# Swapping side chains on a nanobody against a Pseudomonas monooxygenase family protein

The surface in question combines a helical stretch, a strand and the loop between them. It belongs to a Pseudomonas protein of the antibiotic biosynthesis monooxygenase family, and the binder is a nanobody. Every structure and every verdict on binding here is computed, not measured.

Target sequence: MIIEVADIEVAAERQEEFAKAIVRGVETVISKADGYQGYQVLHGIESPGRFLLQIKWKTLENHTVDFRQSEAFSEWRSIVGPFFLRPPIVEHFSVIS

Starting nanobody: DVQLVESGGGLVQPGGSLRLSCAASGDFSSIDIMGWYRQAPGKQRELVATINSRGTTYYADSVKGRFTISRDNAKNTVYLQMNSLRPEDTAVYYCNADVLDYRGRFVDYWGQGTLVTVSS

Folding the sequences together gives this model.
């Protein structure tokens, strides 16, 4: 099991709109992907326009190959992509504890 | 960093054709997925087409059969051939690339956009 972390910046005045869009995008699109095991969205306290999307995947390839090469990935991007102020950075982590 | 530069927009009559291109340059390991989005006045940006490094494509229903996406991996360039253009295709077209950096991270870049106007 691994955790995808996407570091996203949006305009602060759009933070409520984005929070609704990202939750809808995960629950309607990403949650149906093979190997999806849950998510959490963190909203920055010091930086109100900053969000961290954390998605649990059974395997790395469930995200980096299976989901990213699917039509669902393009659907996901259409929901959240319009909000990005700058390129999000996506990394993967294993869980230690 | 990475820059995406679109070109090929312009004014065209209904039923006409345009070819958009977008070249990626900068510091990256590879580009995984490239694509085109568009934004019409007063509307949200919407997906038009994507193509991955293996040539697998995706098209929005509104453009299927009329638009063709292609890519030249050696030039890091994506193209959008737009045929049978309609007034509803009028929008700013944005290039997008999901870039793999040297640390193995995916970073999502956008171009500044090129205007396509379909009007008689």
């Amino acid at each position: 099991m691994i955790i995808e972390v996407a570091d996203i910046e949006v305009a602060a005045e759009r933070q409520e709109e984005f929070a609704k869009a990202i939750v809808r995008g995960v629950e309607t699109v990403i949650s149906k992907a093979d190997g999806y095991q849950g998510y959490q969205v963190l909203h920055g306290i010091e930086s109100p326009g900053r969000f961290l999307l954390q998605i649990k995947w059974k395997t790395l390839e469930n995200h980096t190959v299976d989901f990213r090469q699917s039509e669902a990935f393009s659907e996901w991007r259409s929901i959240v992509g319009p909000f990005f102020l700058r390129p999000p950075i996506v990394e993967h982590f294993s869980v230690i504890s | 960093d990475v820059q995406l530069v679109e070109s090929g927009g312009g004014l065209v009559q209904p039923g006409g054709s345009l070819r958009l291109s977008c070249a990626a340059s900068g510091d990256f390991s590879s580009i995984d997925i490239m694509g085109w989005y568009r934004q019409a006045p007063g509307k949200q940006r919407e997906l038009v087409a994507t193509i991955n490094s293996r040539g697998t494509t995706y098209y929005a229903d509104s453009v299927k059969g009329r638009f063709t996406i292609s890519r030249d991996n050696a030039k890091n360039t994506v193209y959008l051939q737009m045929n049978s253009l309609r007034p509803e295709d009028t929008a700013v077209y944005y290039c997008n690339a999901d870039v793999l950096d040297y640390r193995g991270r995916f970073v999502d870049y956008w171009g500044q956009g090129t205007l396509v106007t379909v009007s008689s």

Residues are numbered sequentially along each chain, not by an antibody scheme. All swaps are in the binder, and each mutant is compared with the template, the best design so far. The first template is the starting nanobody, which has no reliably predicted pose.

## p.Asn52Ile

Asn52, in CDR2, has no dependable contacts to go by. Is isoleucine here beneficial, detrimental or neutral?

Detrimental, by prediction. The pose remains uncertain, so no contact explains the decline.

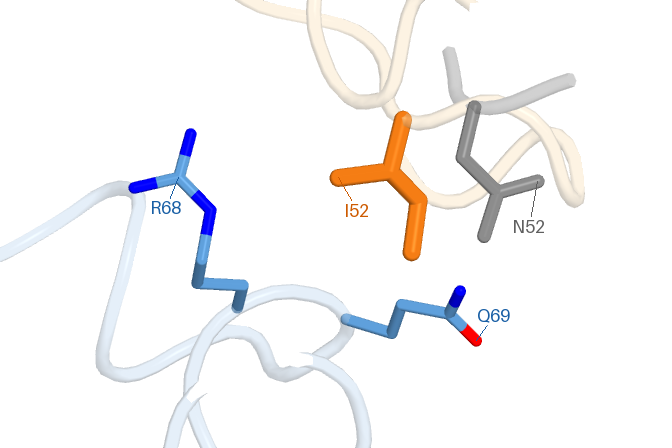
The p.Asn52Ile swap beside target Arg68 and Gln69, with the old side chain gray, the new one orange and target residues blue. Dashes in these pictures mark polar contacts in a single prediction; the description keeps to bonds found in a majority of the models.

## p.Ile33Leu/p.Val107Gly

Ile33 in CDR1 and Val107 in CDR3 likewise have no known partners. If built with leucine and glycine, would this mutant beat the template?

Probably not; it is predicted to fall short. No trustworthy pose emerges, and neither swap can be blamed alone.

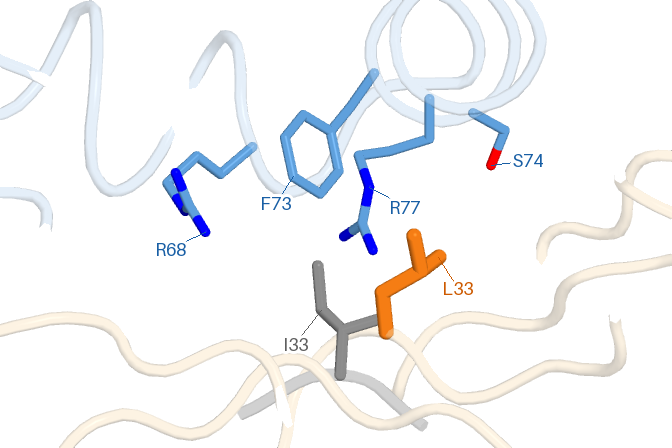
The p.Ile33Leu swap with target Arg68, Phe73, Ser74 and Arg77.

## p.Asn52Gln/p.Phe106Tyr

Asn52 lengthens and CDR3's Phe106 gains a hydroxyl, both without established contacts. What is the impact on binding?

Negligible, most likely, although a pose does appear. Gln52 meets target Gln69 and hydrogen-bonds to the Ser70 backbone. Tyr106 lies against target Thr64, Arg68, Val90 and His92, pairing backbones with Val90. The template stands.

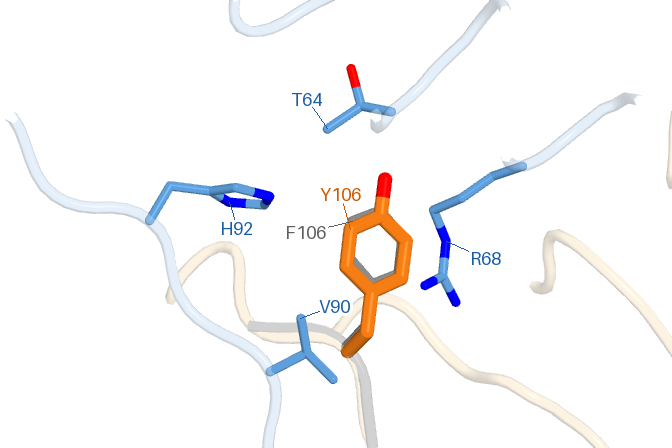
The p.Phe106Tyr swap with target Thr64, Arg68, Val90 and His92.

## p.Tyr58Trp

Tyr58, in CDR2, has no settled partners either. Does tryptophan improve the fit?

Yes, predicted binding improves, and this mutant becomes the template. Trp58 rests on target Ser74 and Ser78 and hydrogen-bonds to Glu75. The larger ring probably covers more of the helix while offering its NH to the acid.

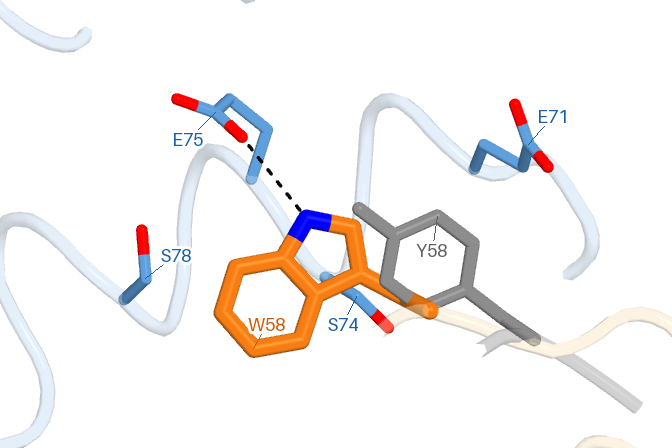
The p.Tyr58Trp swap with target Glu71, Ser74, Glu75 and Ser78.

## p.Thr56Ile

Thr56, in CDR2, only grazes target Gln69 and Glu71. Does isoleucine help, hurt or do neither?

Neither, in the model, so the swap is dropped. Ile56 is just as peripheral, which may be why the hydroxyl is not missed. Elsewhere, binder Arg45 reaches target Pro82.

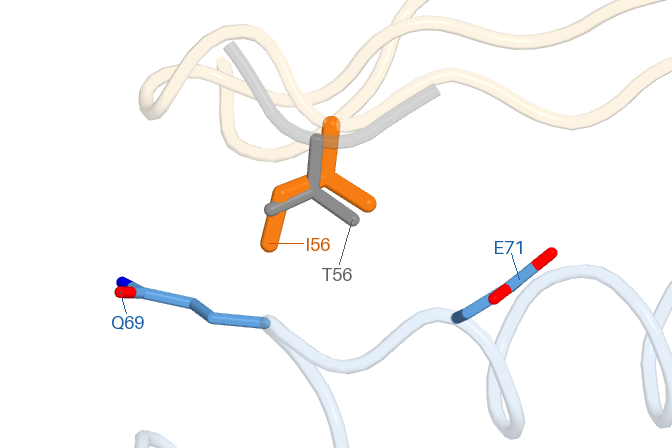
The p.Thr56Ile swap with target Gln69 and Glu71.

## p.Arg54Asn

Arg54, in CDR2, leans on target Gln69 and hydrogen-bonds to it. Would an asparagine version outdo the template?

Probably not; they are predicted to be even, and arginine stays. Asn54 hardly reaches Gln69, while binder Trp58 gains packing against target Glu75. The arginine's hydrogen bond appears dispensable.

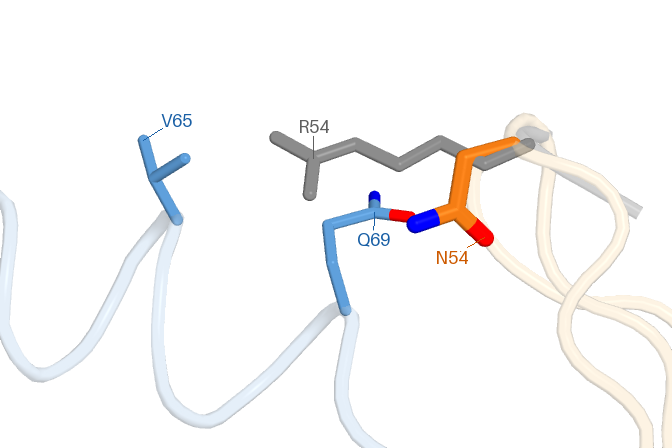
The p.Arg54Asn swap with target Val65 and Gln69.

## p.Thr50Val

Thr50, in CDR2, sits against target Ser74 and hydrogen-bonds to it. How does valine affect binding?

Very negatively, by prediction: the design no longer has a dependable pose. Valine keeps threonine's shape but replaces its hydroxyl with a methyl, so the bond to Ser74 is probably an anchor.

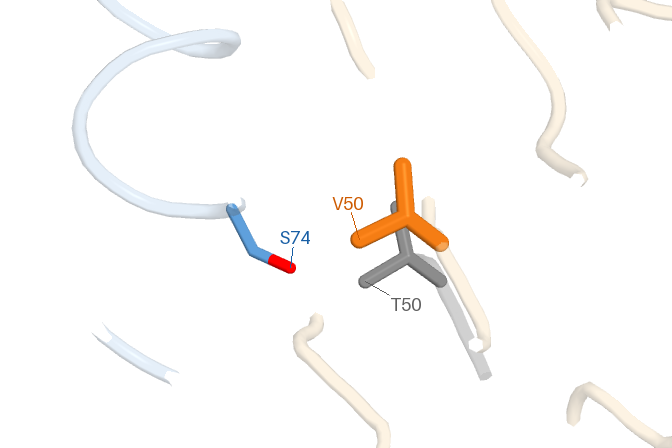
The p.Thr50Val swap with target Ser74.

## p.Arg54Lys/p.Trp58Tyr

Arg54 contacts target Gln69, while Trp58 engages Ser74, Glu75 and Ser78. Do lysine and a return to tyrosine make a better match?

No, modelled binding worsens. Lys54 still bonds to Gln69, but Tyr58 keeps only Ser74, and framework contacts with target Arg14, Gly81 and Phe84 disappear. This fits the earlier preference for tryptophan, though lysine may share the blame.

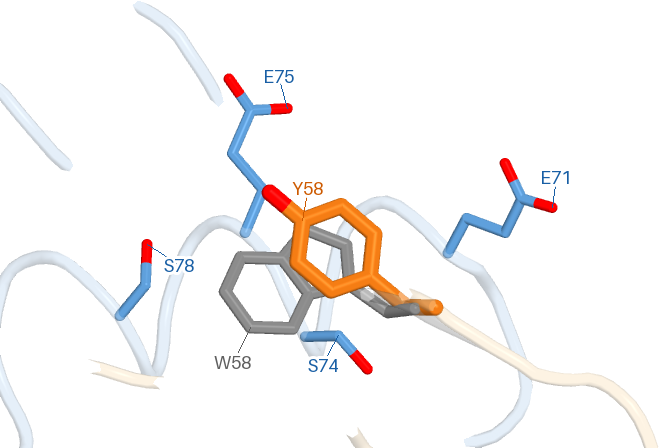
The p.Trp58Tyr swap with target Glu71, Ser74, Glu75 and Ser78.

## p.Asp108Asn

Asp108, in CDR3, forms a salt bridge with target Arg77 and touches Pro87. Is the uncharged amide a gain, a loss or neither?

A large predicted gain, making this the new template. Asn108 gives up the salt bridge, settles on target Pro88 and hydrogen-bonds to it backbone to backbone. Binder Phe106 gains contact with target Val90, Tyr109 with Pro87, and Trp110 with the Phe84 backbone. Release from Arg77 plausibly lets CDR3 lie along the target's loop and strand.

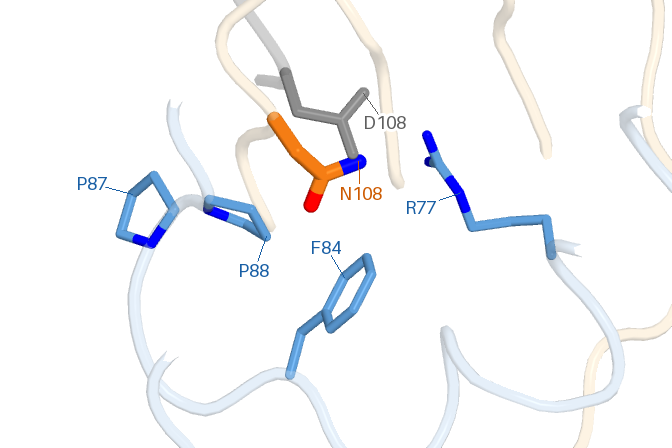
The p.Asp108Asn swap with target Arg77, Phe84, Pro87 and Pro88.

## p.Ser53Thr/p.Asp98Tyr

Ser53, in CDR2, brushes target Gln69, and Asp98, in CDR3, forms salt bridges with Arg68 and Arg77. Would a mutant with threonine and tyrosine surpass the template?

Probably not; it is predicted to fall far short, with no credible pose. Removing the charge between those arginines is the likelier cause, but the swaps are not tested separately.

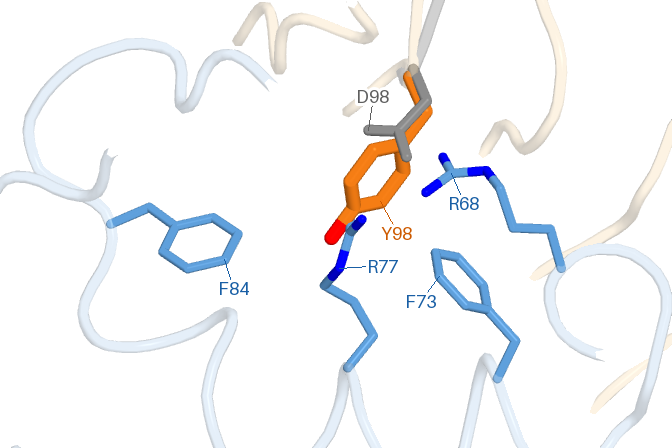
The p.Asp98Tyr swap, laid onto the template's pose, with target Arg68, Phe73, Arg77 and Phe84.

## p.Tyr102Arg

Tyr102, in CDR3, makes no lasting contact with the target. What does arginine do to binding?

Its effect is most likely negative. Arg102 finds no partner either, yet binder Arg105 leaves target Glu91, and Phe106 loses Thr64 and its backbone bond to Val90. Despite new packing elsewhere, the swap seems to unsettle CDR3 indirectly.

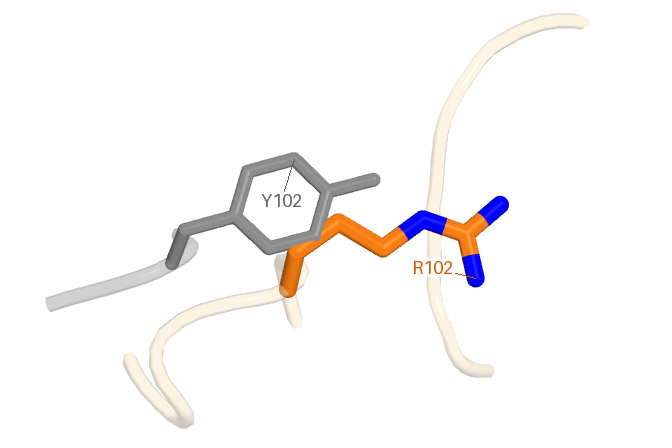
The p.Tyr102Arg swap, with no target residue close enough to draw.

## p.Phe106Val

Phe106 nestles against target Thr64, Arg68 and Val90, with a backbone bond to Val90. Does valine complement this patch better?

No, computed binding worsens. Val106 only skims Arg68, and binder Asn108 loses its hold on target Pro88. Valine may be too short to fill the space and keep CDR3 seated.

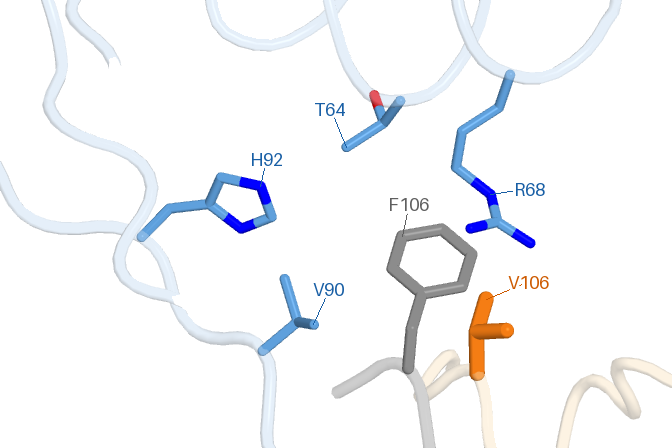
The p.Phe106Val swap with target Thr64, Arg68, Val90 and His92.

## p.Arg54Lys

In this template, Arg54 simply rests on target Gln69. Is lysine alone helpful, harmful or neutral?

Harmful, by prediction. Lys54 adds a hydrogen bond to Gln69, but binder Tyr37 loses target Gly81 and Pro82, and Arg105 loses Glu91. Since asparagine was tolerated earlier, local contacts do not explain the result.

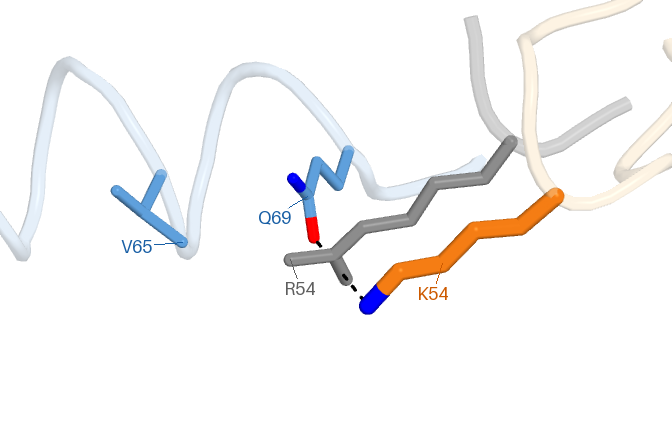
The p.Arg54Lys swap with target Val65 and Gln69.

## p.Asn52Thr/p.Leu100Ile

Asn52 hydrogen-bonds to the backbone of target Gln69, while Leu100, in CDR3, has no consistent partner. Would threonine and isoleucine together beat the template?

Most likely, yes, and both are carried forward. Thr52 packs against Gln69 and bonds to it, and binder Ser53, Arg54 and Thr56 add their own hydrogen bonds to that residue. Ile100 stays out of contact. A small polar residue at 52 may draw CDR2 closer, though neither swap is isolated.

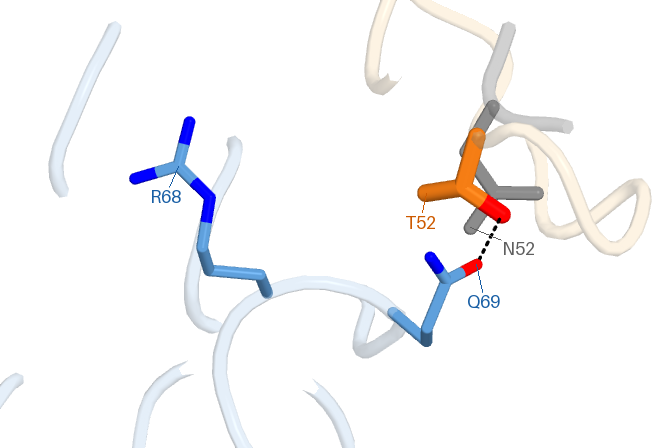
The p.Asn52Thr swap with target Arg68 and Gln69.

## p.Asn108Thr

Asn108 lies on target Pro88, their backbones hydrogen-bonded. What is the impact of threonine?

Negative, according to the prediction. Thr108 merely brushes target Arg77 and Pro87, while binder Val107 loses Ile89, Tyr109 loses Pro87 and Gln44 loses Glu17. Removing the charge is apparently not enough; asparagine's unbranched beta carbon may also suit this backbone.

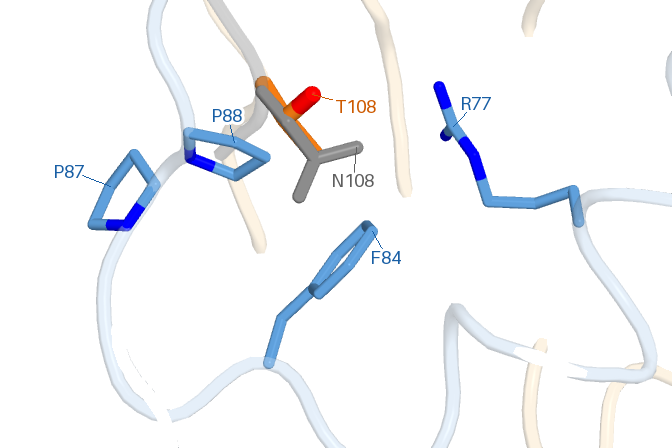
The p.Asn108Thr swap with target Arg77, Phe84, Pro87 and Pro88.

## p.Ser53Gly/p.Phe106Ile

Ser53 hydrogen-bonds to target Gln69, and Phe106 now touches Thr64, Arg68, Val90 and His92. Do glycine and isoleucine improve the fit?

No, predicted binding is about unchanged, and the template stays. Gly53 bonds to Gln69 through its backbone. Ile106 retains Arg68 and Val90, including the backbone bond. Isoleucine may supply enough bulk where valine did not, although the template and accompanying swap differ.

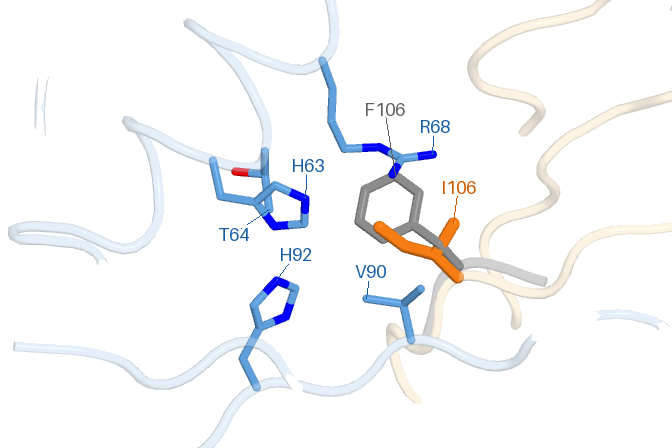
The p.Phe106Ile swap with target His63, Thr64, Arg68, Val90 and His92.

## p.Asp98Glu/p.Phe106Ser

Asp98 bridges target Arg68 and Arg77, and Phe106 occupies the patch beside Val90. Are glutamate and serine beneficial, detrimental or neutral?

Strongly detrimental, by prediction. Glu98 pairs only with Arg68, and Ser106 keeps just the backbone bond to Val90. The pose shifts, moving binder Tyr37 from target Gly81 and Pro82 to Arg86 and Pro87. A misplaced charge, lost hydrophobic bulk or both could be responsible.

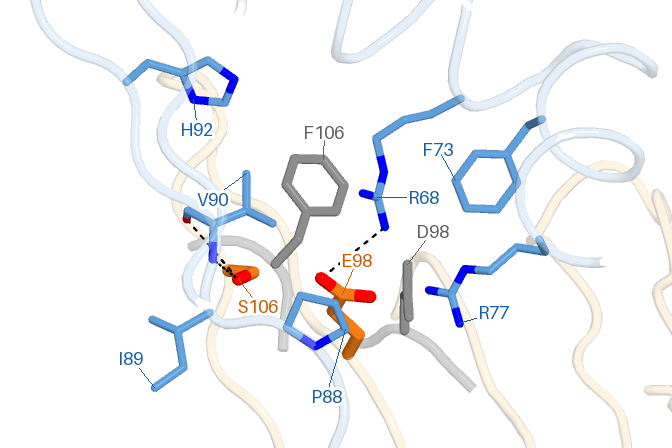
The p.Asp98Glu/p.Phe106Ser swaps with target Arg68, Phe73, Arg77, Pro88, Ile89, Val90 and His92.

## The resulting design

The best design carries p.Asn52Thr/p.Tyr58Trp/p.Leu100Ile/p.Asp108Asn. It is predicted to bind far better than the starting nanobody, with a confidently modelled interface.

Its sequence: DVQLVESGGGLVQPGGSLRLSCAASGDFSSIDIMGWYRQAPGKQRELVATITSRGTTWYADSVKGRFTISRDNAKNTVYLQMNSLRPEDTAVYYCNADVIDYRGRFVNYWGQGTLVTVSS

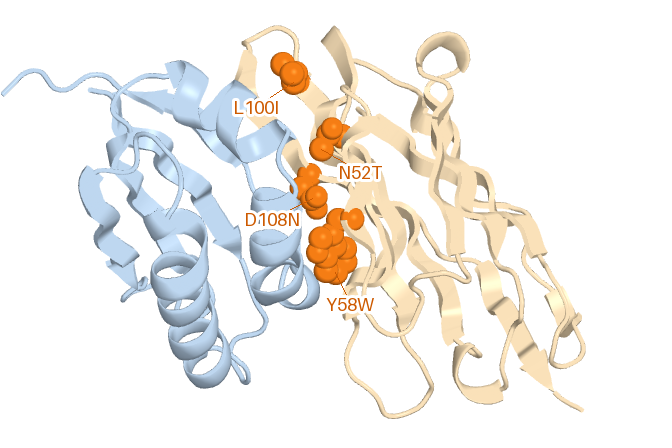
The whole final complex, target pale blue and binder pale orange, with side chains that differ from the start as orange spheres.

## What this target wants

Along the target's helical surface, the predictions favor a hydroxyl at binder position 50 for Ser74 and tryptophan at 58 across Ser74, Glu75 and Ser78. They also favor threonine at 52, tested only alongside Ile100, within a CDR2 that wraps target Gln69 in hydrogen bonds.

In CDR3, they favor aspartate at 98 between target Arg68 and Arg77, a sizeable hydrophobic residue at 106 beside Val90, and asparagine at 108 on Pro88. Backbone bonds to Val90 and Pro88 appear to hold this loop in place, while binder framework residues Tyr37, Arg45, Leu47 and Trp110 cover the target's surface from Arg77 to Phe84.

The predictions argue against valine at 50, lysine at 54, arginine at 102, valine at 106, and aspartate or threonine at 108. Replacing Asp98 or putting serine at 106 also looks risky, though that evidence comes from paired swaps. An added hydrogen bond or salt bridge seems worthwhile only when the rest of the binder stays seated.